# Designing a minibinder against GreA

The target is the bacterial transcription elongation factor GreA.

Target sequence: MRDVERPKASQAIAEARDKGDLSENAEYDAAKEAQGLLELKISKLEATLANARVIDESQLDDSKVHVLSTVNIRNVANNMEMTYTLVAESEADIKTGKISVSSPIGKGLLGTSVGDIAEVIVPNGVLKFKILSINR

Starting binder: SRLVELMRRALEMMRNGSDDSEVLEVLRELIREAKKSGESEEIIQLFPFFYMLYETGDERYREEIMEVLEEMIEELQ

All structures and mutation effects here are computed predictions, not measurements.

## 1. Y61M and E64V

Problem: Would dropping Y61M with E64V mean missing a better predicted binder?

Solution: No, predicted binding declines. In the starting binder, Tyr61 grazes target Ser103 and Pro104, while Glu64 brushes target Ile94. The variant cannot be placed reliably, and such light contacts do not explain why. The starting design remains the current lead.

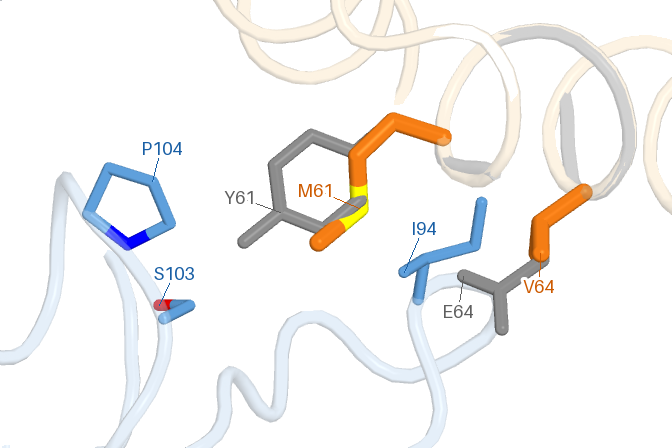
Y61M and E64V near target Ile94, Ser103 and Pro104, with old side chains gray, new ones orange and target residues blue. Only one of the repeated predictions is pictured each time, with dashes for its possible hydrogen bonds; a bond that most other predictions lack is treated as absent in the text.

## 2. Q45N

Problem: Is the Q45N design predicted to bind more strongly than the current lead, or more weakly?

Solution: More weakly, so it is set aside. Binder Gln45 lightly touches target Glu81, Met82 and Thr83. Asparagine offers the same amide on a shorter arm, but no dependable binding position emerges to show what goes amiss.

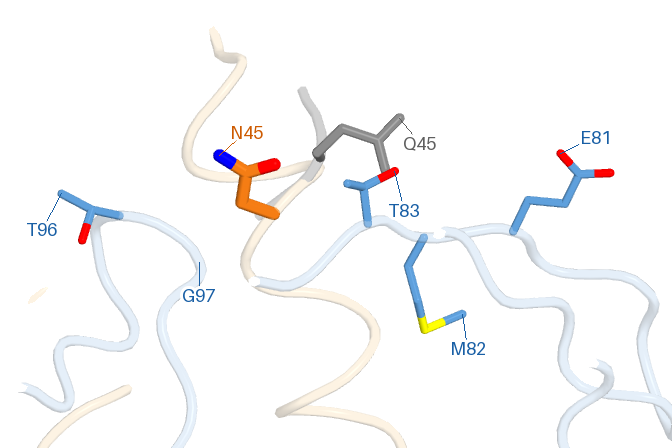
Q45N beside target Glu81, Met82 and Thr83.

## 3. Q45G

Problem: If we make Q45G, do we lose predicted affinity?

Solution: No, it stays about the same, and the lead is unchanged. Glycine gives up the faint contacts with target Glu81, Met82 and Thr83, suggesting that the glutamine side chain contributes little in this design.

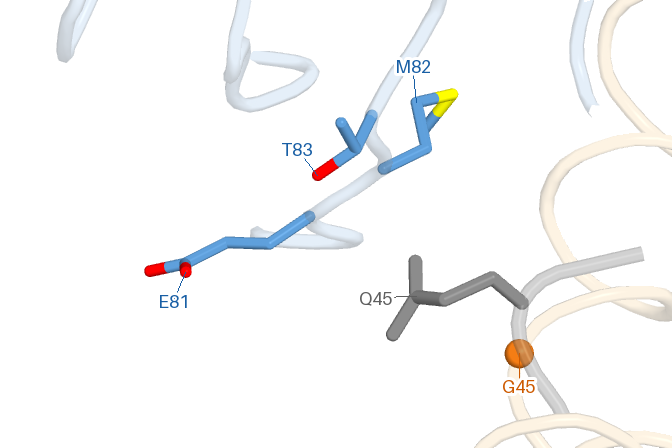
Q45G alongside target Glu81, Met82 and Thr83.

## 4. L46W and V68N

Problem: If we skip L46W with V68N, do we overlook a predicted improvement?

Solution: No, modelled binding is similar, and neither is kept. Binder Trp46 rests against target Lys95 as leucine did, while Asn68 only skims target Ile94 and Lys95, where valine packed. Binder Phe49 trades target Ile94 and Ile99 for Lys95 and Thr96, and binder Arg28 leaves target Met80. Gains and losses may cancel.

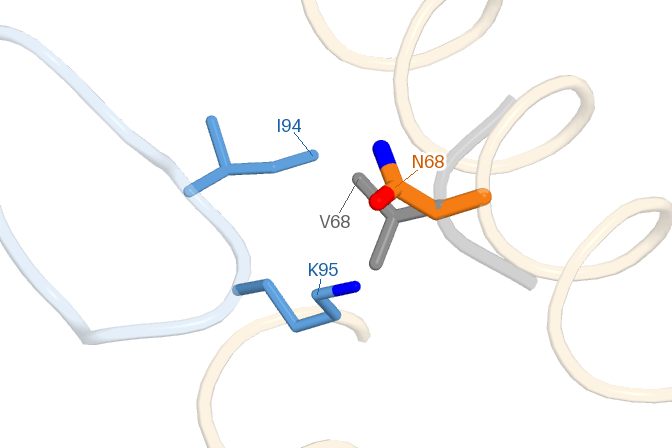
V68N next to target Ile94 and Lys95.

## 5. K36R and L46R

Problem: Does K36R with L46R make a stronger or a weaker predicted binder?

Solution: A stronger one, which becomes the current lead. Binder Arg46 keeps leucine's packing against target Lys95 and adds a hydrogen bond to its backbone, although binder Phe49 loses target Ile99. Arginine's long stem and polar tip suit this double role. Binder position 36 has no lasting target contact before or after, so L46R is the likelier contributor, though it is not tested alone.

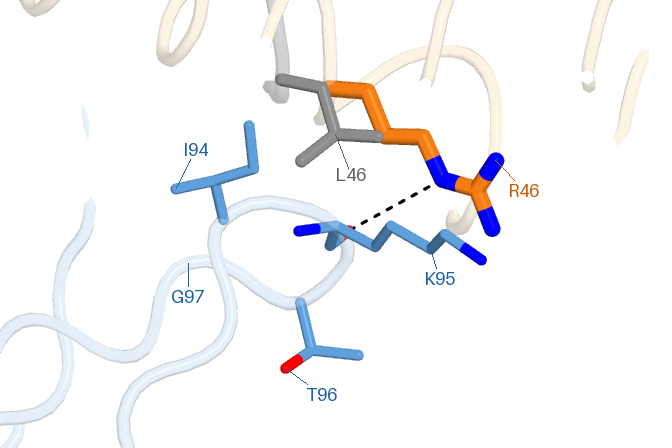
L46R with target Ile94, Lys95, Thr96 and Gly97.

## 6. F49Y and E64Y

Problem: Do F49Y and E64Y together cost predicted affinity?

Solution: Yes, it falls, and the lead stands. Binder Tyr49 retains phenylalanine's contact with target Tyr84 but swaps Gly97 for Ile94. Binder Tyr64 meets that same isoleucine, as glutamate did, while binder Val68 loses it. Two larger side chains may crowd this spot.

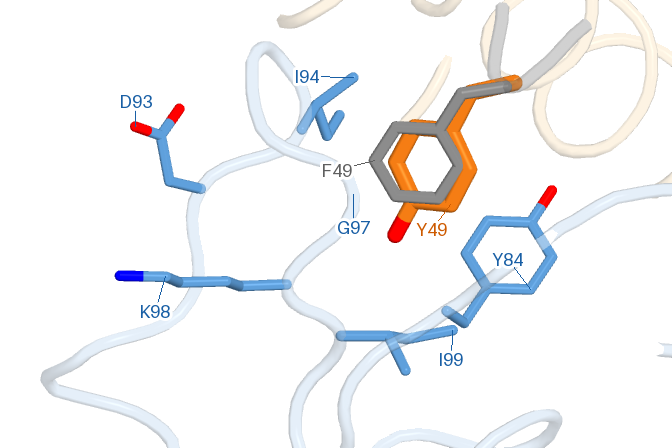
F49Y among target Tyr84, Ile94 and Gly97.

## 7. T56M and G57Q

Problem: Would leaving out T56M with G57Q forfeit a better predicted binder?

Solution: No, computed binding is about level, so neither carries forward. Binder Thr56 touches target Val122 and shares a backbone hydrogen bond with target Asn124; methionine instead reaches target Val120, Leu127 and Phe129. Binder Gln57 turns glycine's glancing contacts with target Pro123 and Asn124 into packing and a hydrogen bond to Asn124, but binder Glu55 loses its own bond there. It looks like an even trade.

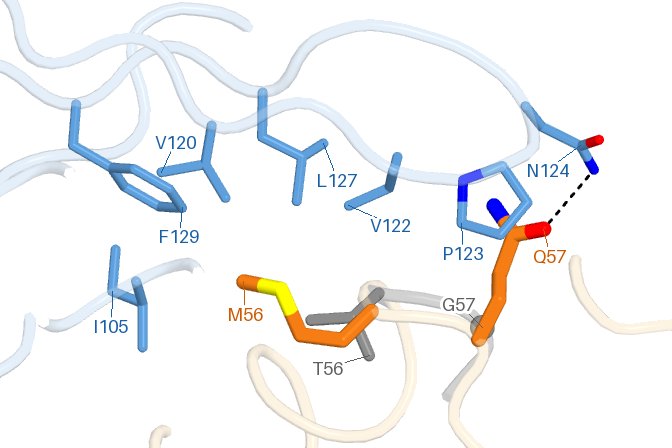
T56M and G57Q near target Val122, Pro123, Asn124, Leu127 and Phe129.

## 8. F49H and Y51L

Problem: Which better describes F49H with Y51L: stronger or weaker predicted binding?

Solution: Far weaker, and both are discarded. In the lead, binder Phe49 lies against target Tyr84 and Gly97, and binder Tyr51 against target Met80. The variant has no trustworthy placement. A more polar ring at 49 or the missing ring at 51 could disrupt that packing, but their effects cannot be separated.

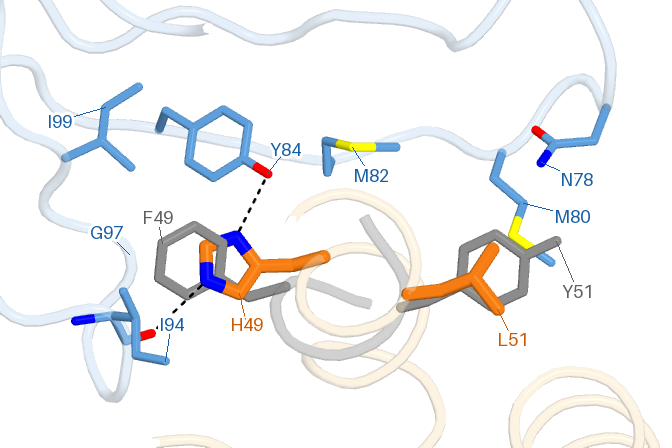
F49H and Y51L with target Met80, Tyr84 and Gly97.

## 9. Y51Q

Problem: If we make Y51Q, does predicted affinity suffer?

Solution: Yes, it drops, so tyrosine stays. Binder Tyr51 presses against target Met80, whereas glutamine only grazes Met80 and nearby Asn78. Aromatic rings pair well with methionine's sulfur-containing side chain, and a flexible amide probably makes a poor substitute.

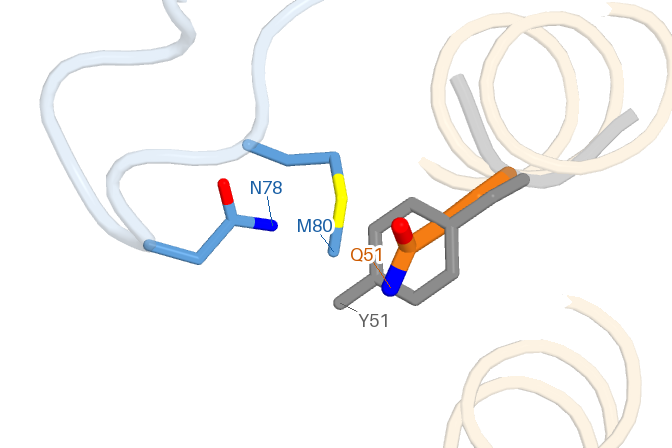
Y51Q beside target Asn78 and Met80.

## 10. F49V and D58Y

Problem: Would passing over F49V with D58Y mean missing a predicted gain?

Solution: Yes, this design is expected to bind better and becomes the current lead. Binder Val49 keeps phenylalanine's contact with target Tyr84 but lets go of Gly97. In the binder's loop, Asp58 hardly reached target Pro123, while tyrosine settles against Pro104, Val122 and Pro123, a nonpolar patch that plausibly suits a ring. Binder Glu75 gains a salt bridge to target Lys95, though binder Arg46 now brings a like charge close to that lysine. Neither mutation can claim sole credit.

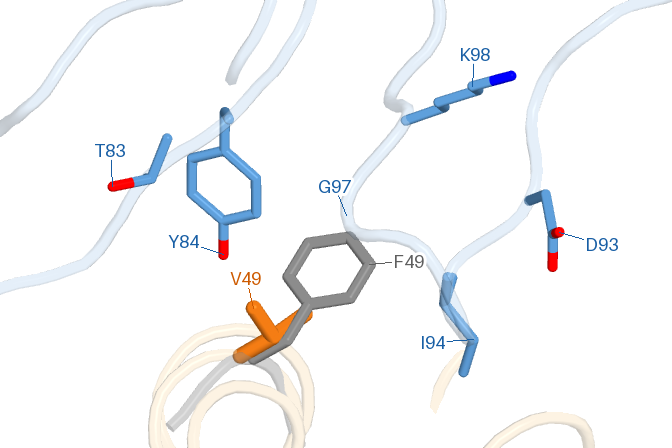
F49V near target Tyr84, Ile94 and Gly97.

## 11. E64K and E71G

Problem: Are E64K and E71G together expected to strengthen binding or weaken it?

Solution: They weaken predicted binding sharply, and the lead holds. Binder Glu64 leans on target Ile94, and binder Glu71 forms a salt bridge with target Lys95. No reliable complex emerges for the variant. Losing that bridge, adding positive charge near the lysine and loosening the helix with glycine are all possible causes.

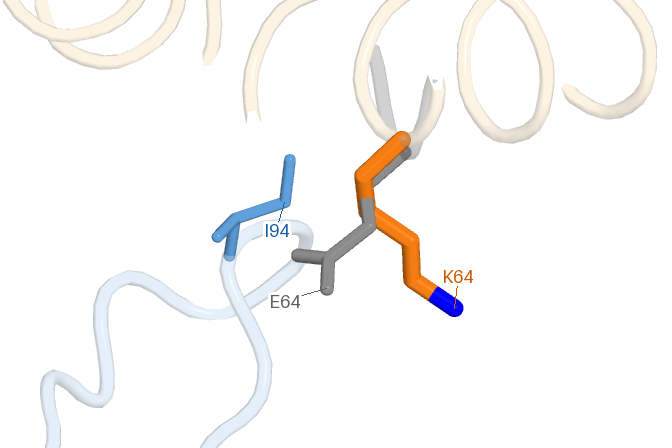
E64K next to target Ile94.

## 12. F50N and E64G

Problem: Do we give up predicted affinity with F50N and E64G?

Solution: Yes, a great deal, so neither is kept. Binder Phe50 brushes target Ile94, and binder Glu64 sits against it. The variant's position is uncertain, but the smaller replacements may strip cover from this hydrophobic residue or destabilize the binder's helices.

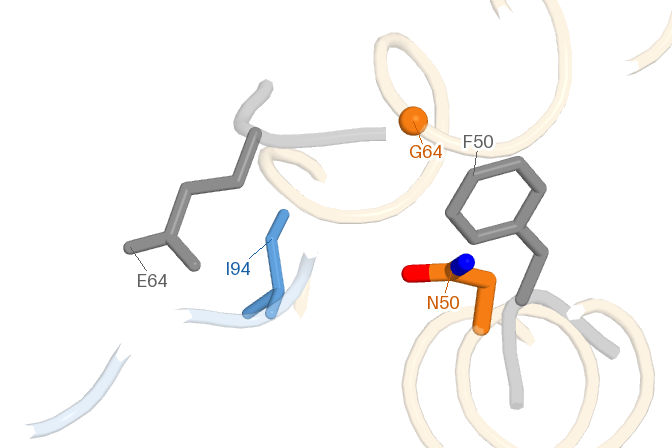
F50N and E64G around target Ile94.

## 13. P48R and M52N

Problem: Suppose we drop P48R with M52N. Do we miss a better predicted binder?

Solution: Yes, a far better one, which takes over as the current lead. Binder Pro48 only skimmed target Met80, Glu81 and Met82, while arginine packs against Met80. Binder Asn52 loses methionine's contact with target Ile105, keeps Met82, Tyr84 and Phe129, and adds a hydrogen bond to Tyr84.

Nearby, binder Gln45 now bonds to the backbone of target Thr83, and binder Phe50 closes onto target Ile94. Removing a helical proline and adding a polar partner for the tyrosine may both help seat the helix.

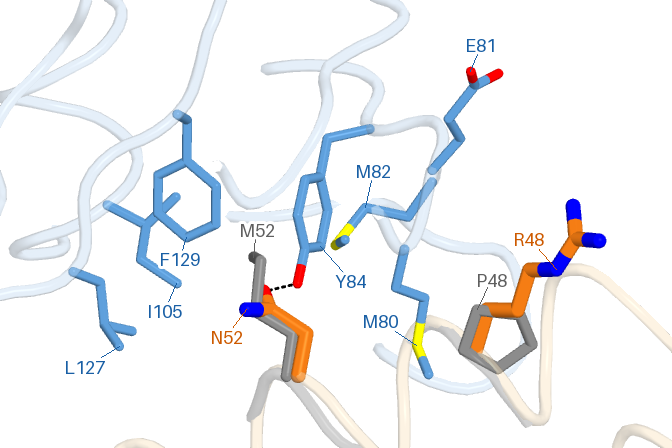
M52N and P48R with target Met80, Met82, Tyr84 and Phe129.

## 14. Q45N

Problem: On the current lead, does Q45N give a stronger or a weaker predicted binder?

Solution: A stronger one, and it carries forward. Binder Asn45 keeps glutamine's hydrogen bond to the backbone of target Thr83 and also packs against that residue. The same mutation hurt in design 2. The intervening changes may have positioned the helix so that a shorter amide fits snugly.

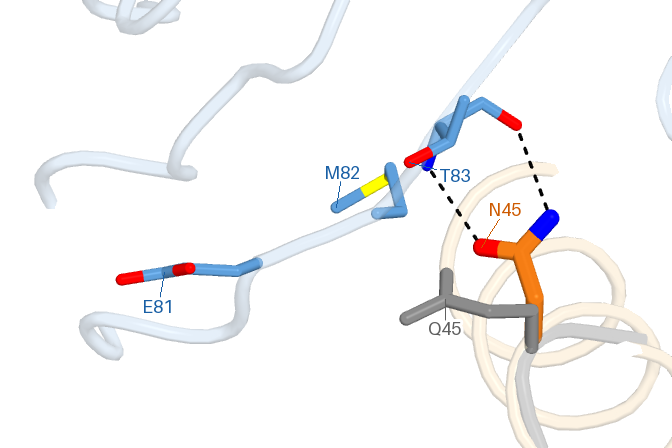
Q45N near target Glu81, Met82 and Thr83.

## 15. E55T

Problem: If we make E55T, is predicted affinity lost?

Solution: No, it is roughly maintained, and the lead stays. Binder Thr55 preserves the backbone hydrogen bond with target Asn124 but loses glutamate's bond to target Asn75 and its packing against Leu127. Binder Asn52 also stops packing against target Tyr84. These contacts appear dispensable here.

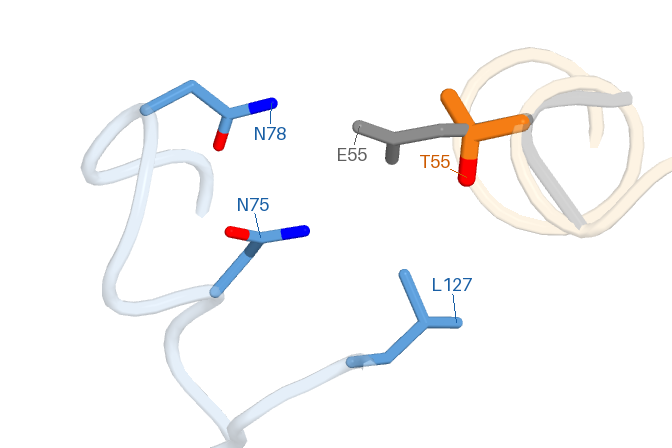
E55T beside target Asn75, Asn78 and Leu127.

## 16. R48A and N52D

Problem: Would omitting R48A with N52D cost us a better predicted binder?

Solution: No, modelled binding is equivalent, and neither is adopted. Binder Ala48 touches target Met82 where arginine touched Met80. Binder Asp52 reproduces asparagine's contacts, including the hydrogen bond to target Tyr84, which binder Leu53 now also meets. This suggests that arginine itself is not essential and that either short polar residue can serve at 52.

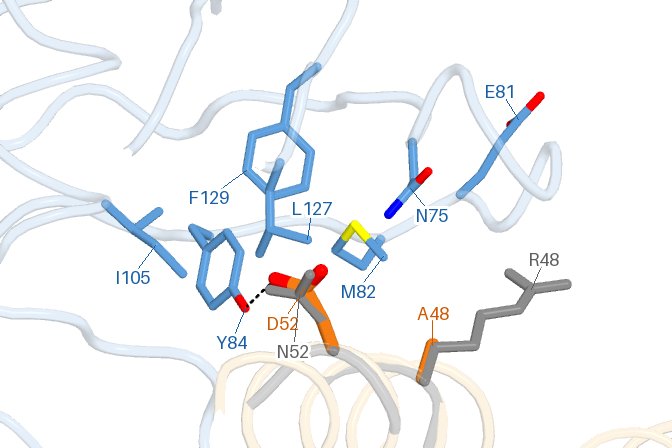
N52D and R48A among target Met82, Tyr84 and Phe129.

## What GreA wants from a binder

The best overall is design 14, predicted to bind far better than the start, with a confidently modelled interface. It carries K36R, Q45N, L46R, P48R, F49V, M52N and D58Y.

Final binder: SRLVELMRRALEMMRNGSDDSEVLEVLRELIREAKRSGESEEIINRFRVFYNLYETGYERYREEIMEVLEEMIEELQ

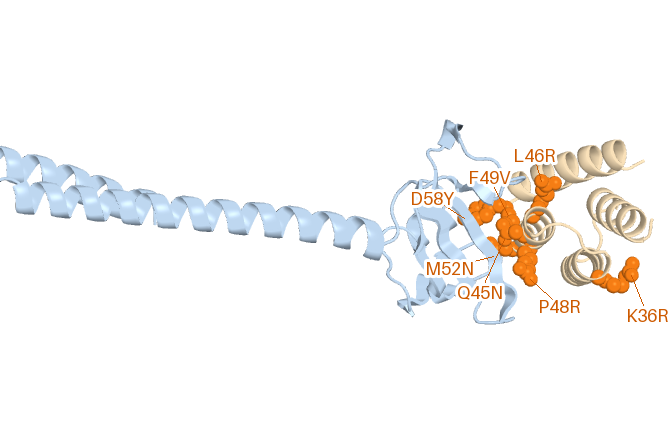
The final complex, with the target pale blue, the binder pale orange and side chains that differ from the start as orange spheres.

The predictions favor a third binder helix that combines nonpolar packing with well-placed hydrogen bonds. That means an aromatic ring at 51 against target Met80, a short polar residue at 52 bonding to target Tyr84, and a nonpolar residue such as valine at 49 against the same tyrosine. Arginine or alanine serves at 48. With those surroundings in place, asparagine at 45 suits target Thr83.

Around this core, the favored design lays binder Tyr58 on target Pro104, Val122 and Pro123. It covers target Ile94 with binder Phe50, Leu53, Tyr61 and Glu64, and holds target Lys95 through a hydrogen bond from binder Arg46 and a salt bridge from binder Glu71.

The predictions argue against glutamine at binder position 51. They also disfavor designs with histidine or tyrosine at 49, and every design that replaces Glu64, including those that also remove Phe50, Tyr61 or Glu71. Those warnings come from paired mutations, so the blame within each pair remains uncertain.